Side-chain substitutions in a minibinder against Vibrio DOPA 4,5-dioxygenase

The starting design, an 86-residue minibinder, laid its β-strands against DOPA 4,5-dioxygenase from Vibrio, on a surface formed mostly by loops. All structures and binding effects described here were predicted by computation, and none was measured.

Target sequence: MTLPSKGFEHYHAHVYFDQSTLEKATQLRQRIADKFDLVLGRVHNKPVGPHPCWSYQVLFTQEVFEELIAWLDSHRDGLTVLLHPEAGEFLIDHTQRAGWLGEPVALNLGTKD

Starting binder sequence: NMEKEYTLKSLKEALALAKKLINEFLAQGMRGVTITSEFYENGNNVRVTILILARDRKNRRRALYIEIWSSDKKTFYLWVYYYKRR

This is the structural model for those sequences.
Amino acid sequence: MTLPSKGFEHYHAHVYFDQSTLEKATQLRQRIADKFDLVLGRVHNKPVGPHPCWSYQVLFTQEVFEELIAWLDSHRDGLTVLLHPEAGEFLIDHTQRAGWLGEPVALNLGTKD
Amino acid sequence: NMEKEYTLKSLKEALALAKKLINEFLAQGMRGVTITSEFYENGNNVRVTILILARDRKNRRRALYIEIWSSDKKTFYLWVYYYKRR
Repeated sequence: MTLPSKGFEHYHAHVYFDQSTLEKATQLRQRIADKFDLVLGRVHNKPVGPHPCWSYQVLFTQEVFEELIAWLDSHRDGLTVLLHPEAGEFLIDHTQRAGWLGEPVALNLGTKD
Repeated sequence: NMEKEYTLKSLKEALALAKKLINEFLAQGMRGVTITSEFYENGNNVRVTILILARDRKNRRRALYIEIWSSDKKTFYLWVYYYKRR
């Protein structure tokens, strides 16, 4: 477990999965929705943006930072989770400021153009 | 909570629709508005997200989340989610 940099207002968690783990990931998504009052993104069944596999995101704030991250680590059931602040510095947010629950994956970080 | 998806022909059209949806959301008397956004582009792979957090006239937490994405720059999808917190 590597925590994302603290002290930011807004964060994203990205739950990564694939076709073989889709049911597990969507069950986790429902559990997040049941326990936390947070905005959840749609389930993507293909790579979108910088994410190299299937994913959905959870938008959270510093208010629930410690509770949500601890809960995710305990309930992710082997799924990888990317954690990062949304602080306007895309590359830094997804590298130096990022944290990981489970095994990190290589992100598609081509930006700027 | 409500969601909807649109299919557009360009990023410009998708952003114009996003602007319209944002204006309609804010016109409901929203207060304490914060806006965050992210833009990603790598070749033909585009993703734009816009999150608006606010409180309505009854001081309830509200959110508008917009995701625009494309894998070919020919078809763009806009997904919008309206969230009302307790």

The binder's first strand reached target Arg42, while its second and third lay against the region around target Gly49 and Phe90. The fourth and fifth covered the target loop from Asp37 to Val48. Each mutant was made from, and compared with, the best design so far, termed the incumbent.

Changing binder Arg47 to Pro was predicted to disfavor complex formation. From the third strand, arginine had rested against target Val48 and Gly49 and hydrogen-bonded to Gln57, whereas proline kept only the Gly49 contact. Proline also lacks a backbone amide hydrogen and may have unsettled the strand.

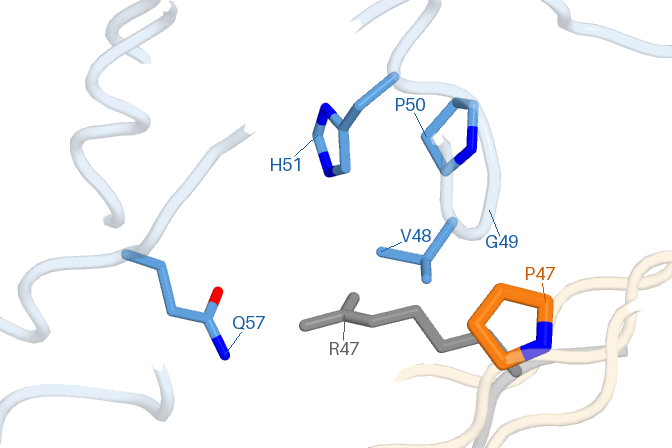
Binder Arg47 to Pro near target Val48, Gly49 and Gln57, with the old side chain gray, the new one orange and target residues blue. These views use one predicted model apiece and draw its polar contacts as dashes; only those that persist from model to model count as bonds in the text.

After Arg86 to His, the binder was expected to bind about as before, and the incumbent stood. Either side chain at this terminal position only grazed target Asp37, which probably left little to gain or lose.

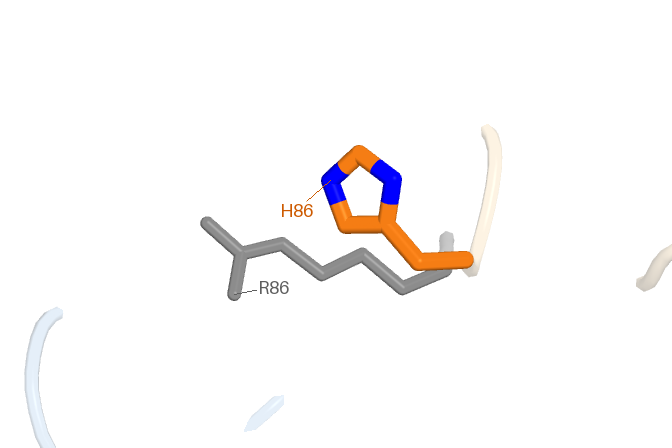
Binder Arg86 to His, with no target residue near enough to be drawn.

Changing binder Tyr40 to Gln was expected to weaken binding. The second-strand tyrosine had touched target Gly49, Pro50, Phe90 and Asn108 and hydrogen-bonded to the Asn108 backbone. Glutamine retained only Pro50 and Phe90, suggesting that the ring and its hydroxyl served to span this patch.

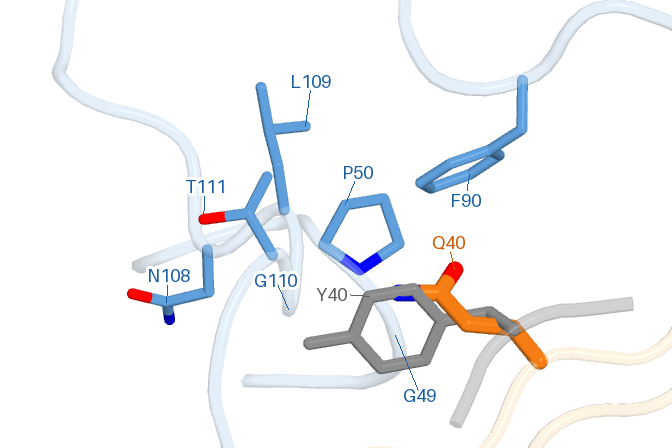
Binder Tyr40 to Gln near target Gly49, Pro50, Phe90 and Asn108.

The computed verdict on binder Glu38 to Met was greatly improved binding. On the second strand, glutamate had lain against target Phe90 and Glu86, placing two negative charges together. Methionine kept the Phe90 contact and presumably relieved the repulsion. Elsewhere, binder Arg47 gained a hydrogen bond to target His44, and binder Glu67 one to the backbone of target Arg42. This mutant became the incumbent.

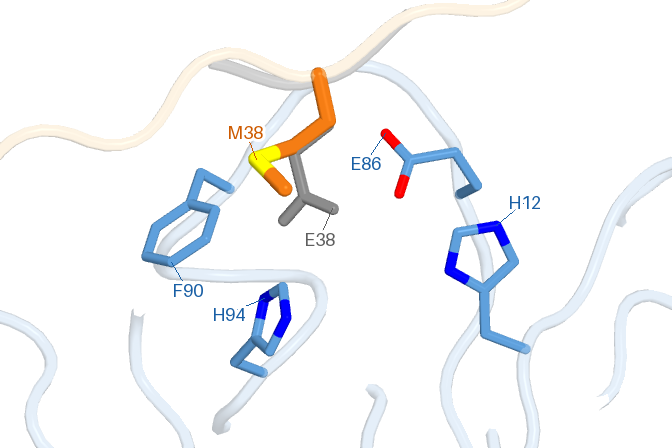
Binder Glu38 to Met near target His12, Glu86, Phe90 and His94.

The sequence containing Glu67 to Ala was predicted to bind the target far more loosely. The fourth-strand glutamate had hydrogen-bonded to target His44 and the Arg42 backbone, which a methyl group cannot do. The mutant could not be placed reliably on the target, so this explanation rested on the old contacts alone.

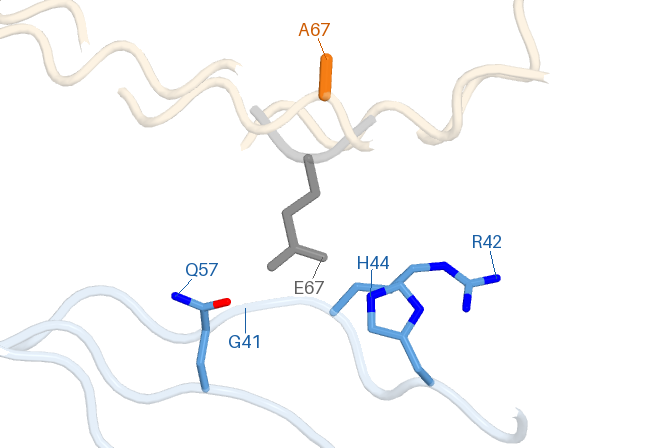
Binder Glu67 to Ala, laid onto the incumbent's pose, near target Arg42, His44 and Gln57.

Changing binder Glu5 to Arg was computed to disfavor complex formation strongly. The first-strand glutamate had formed a salt bridge with target Arg42, and the mutant yielded no trustworthy arrangement of the complex. Reversing the charge probably turned an attraction into a repulsion.

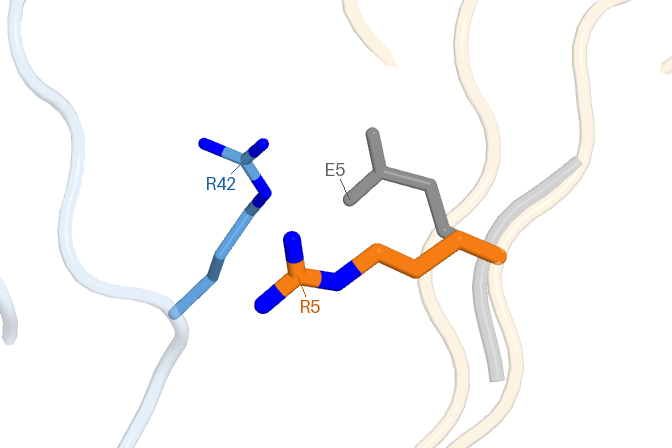
Binder Glu5 to Arg, laid onto the incumbent's pose, beside target Arg42.

After Tyr83 to Ile, the binder was predicted to bind much as before, and the substitution was not kept. Isoleucine preserved this fifth-strand position's contact with target Val39 but lost its hydrogen bond to Asp37. New contacts may have compensated, since the backbone of binder Arg86 bonded to target Asp37 and binder Leu51 reached Val39.

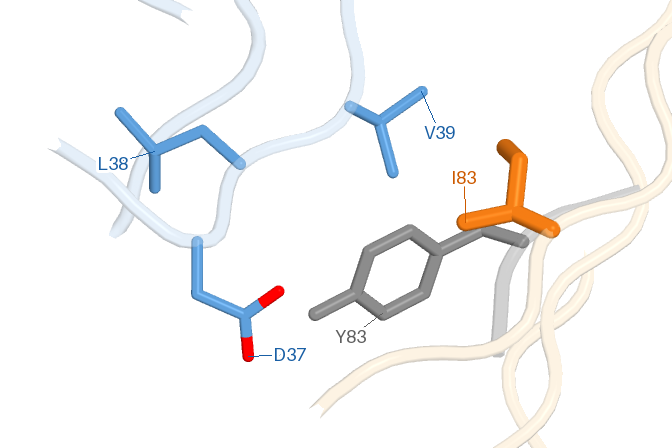
Binder Tyr83 to Ile near target Asp37, Leu38 and Val39.

Introducing Asn45 to Met into the binder was expected to make binding much weaker. The third-strand asparagine had sat against target Gly49 and hydrogen-bonded to its backbone. Methionine instead met target Phe90, Leu109 and Gly110 in a shifted pose. Although other contacts formed, binder Tyr40 lost its hold on target Gly49, Pro50 and the Asn108 backbone, suggesting that the small amide had helped keep the binder aligned.

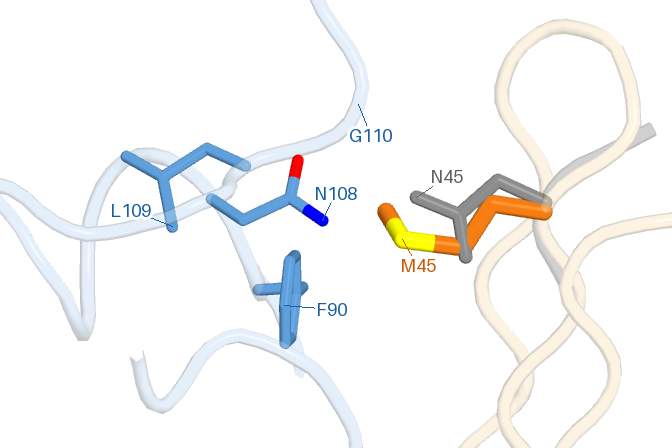
Binder Asn45 to Met near target Phe90, Leu109 and Gly110, with the old binder laid onto the new pose.

For binder Arg47 to Leu, the predicted verdict was worsened binding. Leucine still touched target Gly49 but gave up Val48 and the hydrogen bonds to His44 and Gln57. Binder Glu67 also lost its bond to the backbone of target Arg42. Because leucine suits strands well, the penalty it shared with proline pointed to the loss of arginine's reach and polar tip.

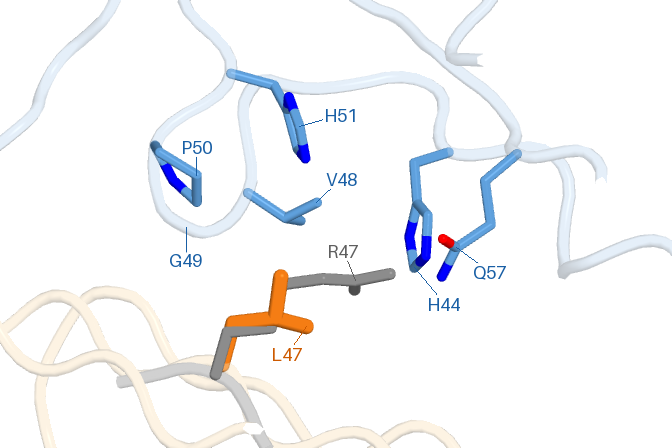
Binder Arg47 to Leu near target His44, Val48, Gly49 and Gln57.

The sequence containing Tyr65 to Glu was computed to bind far more loosely. From the fourth strand, tyrosine had covered target Val39, Gly41 and Leu59 and hydrogen-bonded to Gln57. No dependable pose emerged for the mutant, plausibly because burying a carboxylate against this largely nonpolar patch was costly.

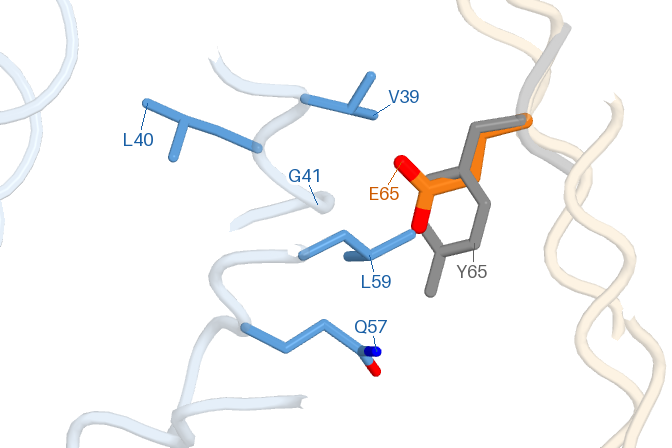
Binder Tyr65 to Glu, laid onto the incumbent's pose, near target Val39, Gly41, Gln57 and Leu59.

Changing binder Trp79 to Glu was expected to disfavor complex formation by a wide margin. The fifth-strand tryptophan had lain across target Gly41 and Arg42. Glutamate formed a salt bridge with that arginine, but the binder shifted and its Tyr40 again lost target Gly49, Pro50 and the bond to Asn108. A charge pair apparently could not replace the broad indole surface.

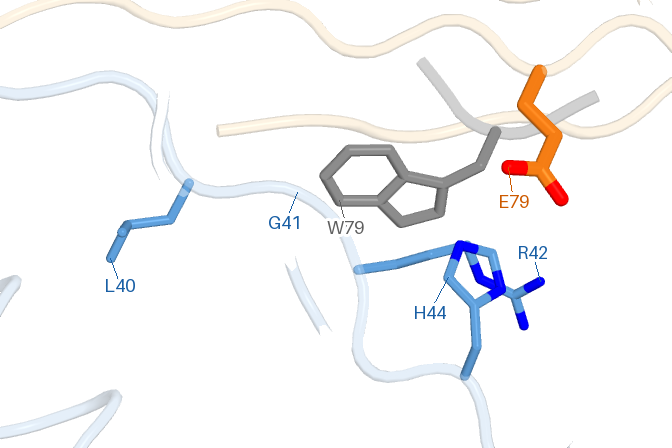
Binder Trp79 to Glu near target Leu40, Gly41, Arg42 and His44.

After Tyr65 to Leu, the binder was predicted to bind more tightly. Leucine kept the contacts with target Val39 and Leu59. Target Gln57 lost its hydrogen bonds to binder positions 65 and 47 but gained one from Thr49, while binder Thr36 and Leu51 reached target His10 and Val39, respectively. Together with the glutamate mutant, this suggested a nonpolar site where a smaller side chain let neighboring residues settle closer. The mutant became the incumbent, carrying Met38 and Leu65.

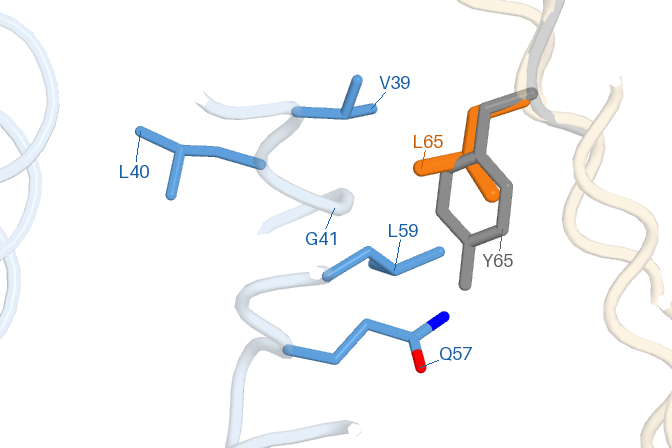
Binder Tyr65 to Leu near target Val39, Gln57 and Leu59.

Changing binder Leu51 to Phe was expected to make little difference to binding, and leucine was retained. Both residues reached target Val39 and Leu59 from the third strand, so the added bulk seemed tolerated but found no new partner.

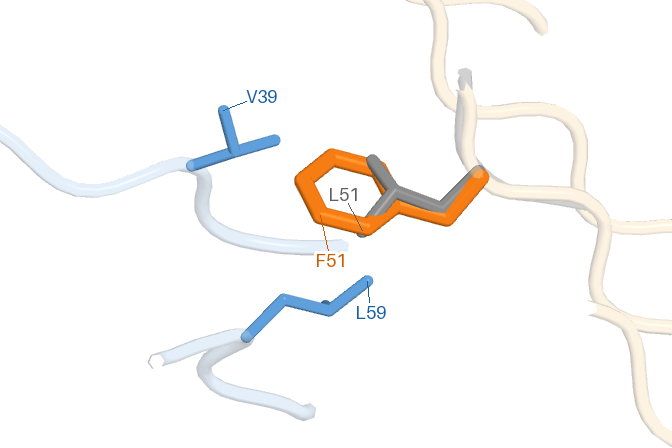
Binder Leu51 to Phe beside target Val39 and Leu59.

With Leu53 to Lys in the binder, modelled binding held steady, and the incumbent remained. On the third strand, leucine had only brushed target His10, and lysine scarcely reached target Thr61. The position appeared peripheral, although binder Glu67 gained a contact with target Gly41.

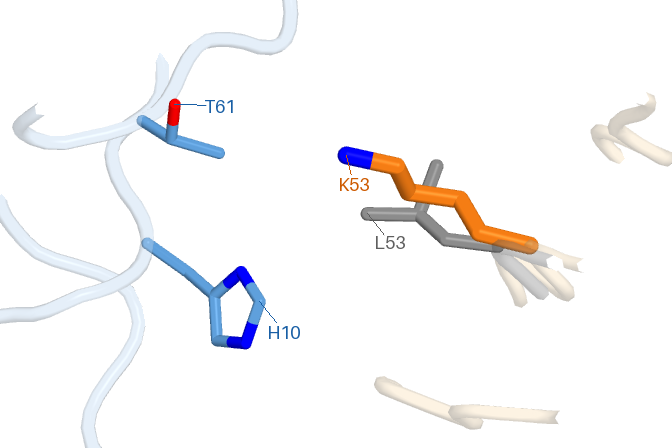
Binder Leu53 to Lys near target His10 and Thr61.

The sequence containing Arg85 to Phe was predicted to bind the target more tightly. This loop arginine had lain against target Asp37 and formed a salt bridge with it. Phenylalanine gave up the bridge but touched both Asp37 and Val39, and binder Tyr83 gained contact with target Leu38. The wider packing may have outweighed the charge pair, and this mutant became the incumbent.

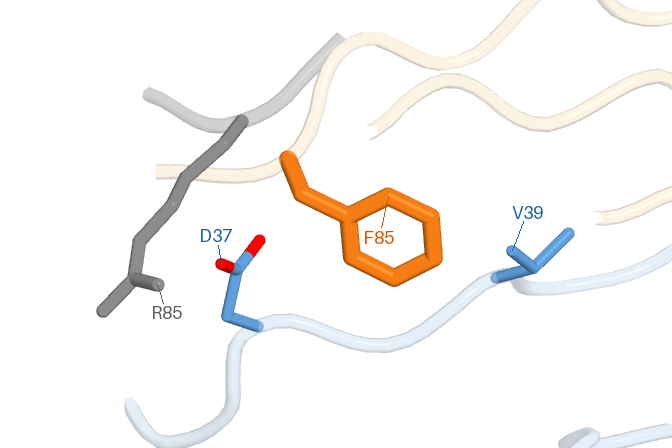
Binder Arg85 to Phe beside target Asp37 and Val39.

Changing binder Met38 to Asn was computed to leave complex formation essentially unaffected, so methionine stayed. Both residues contacted target Glu86 and Phe90, and asparagine added a hydrogen bond to Glu86. Meanwhile, binder Arg47 exchanged its bond to target His44 for contact with His51. The similar showing of two quite different neutral residues suggested that the earlier gain here came chiefly from removing the negative charge.

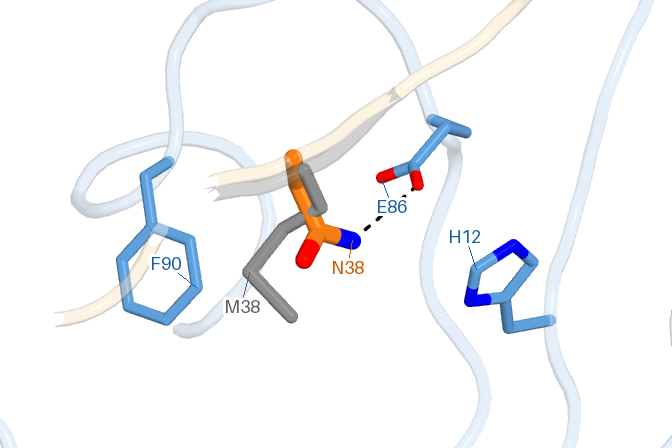
Binder Met38 to Asn near target His12, Glu86 and Phe90.

The best design overall combined Glu38 to Met, Tyr65 to Leu and Arg85 to Phe. It was predicted to bind far better than the starting design, and its interface was modelled with confidence.

Final binder sequence: NMEKEYTLKSLKEALALAKKLINEFLAQGMRGVTITSMFYENGNNVRVTILILARDRKNRRRALLIEIWSSDKKTFYLWVYYYKFR

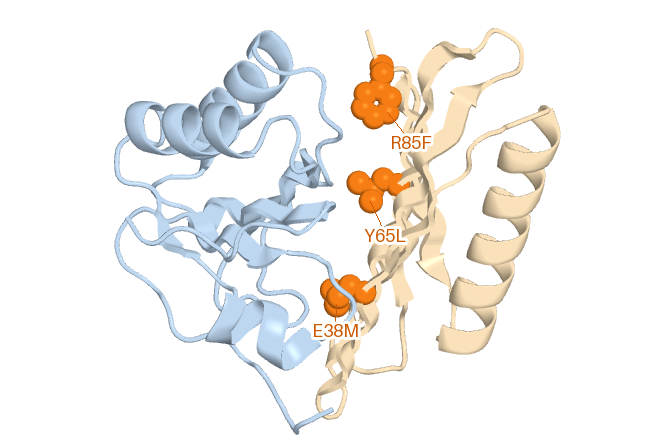
The final complex, with the target pale blue, the binder pale orange and side chains that differ from the start shown as orange spheres.

Taken together, the predictions favored a binder that met the target's loops with well-placed polar groups: Glu5 opposite target Arg42, Glu67 at target His44 and the Arg42 backbone, Asn45 at the backbone of target Gly49, and the long Arg47 across target Val48. They also favored broad aromatic side chains at binder positions 40 and 79, over target Pro50 and Gly41 respectively. Around target Val39 they preferred nonpolar packing from binder Leu65 and Phe85, and beside target Glu86 a neutral residue at binder position 38. Binder positions 51, 53, 83 and 86 tolerated the one alternative tried at each. The predictions argued against negative charge at binder positions 38, 65 and 79, positive charge at 5, and replacement of the hydrogen-bonding side chains at 45, 47 and 67 with nonpolar ones.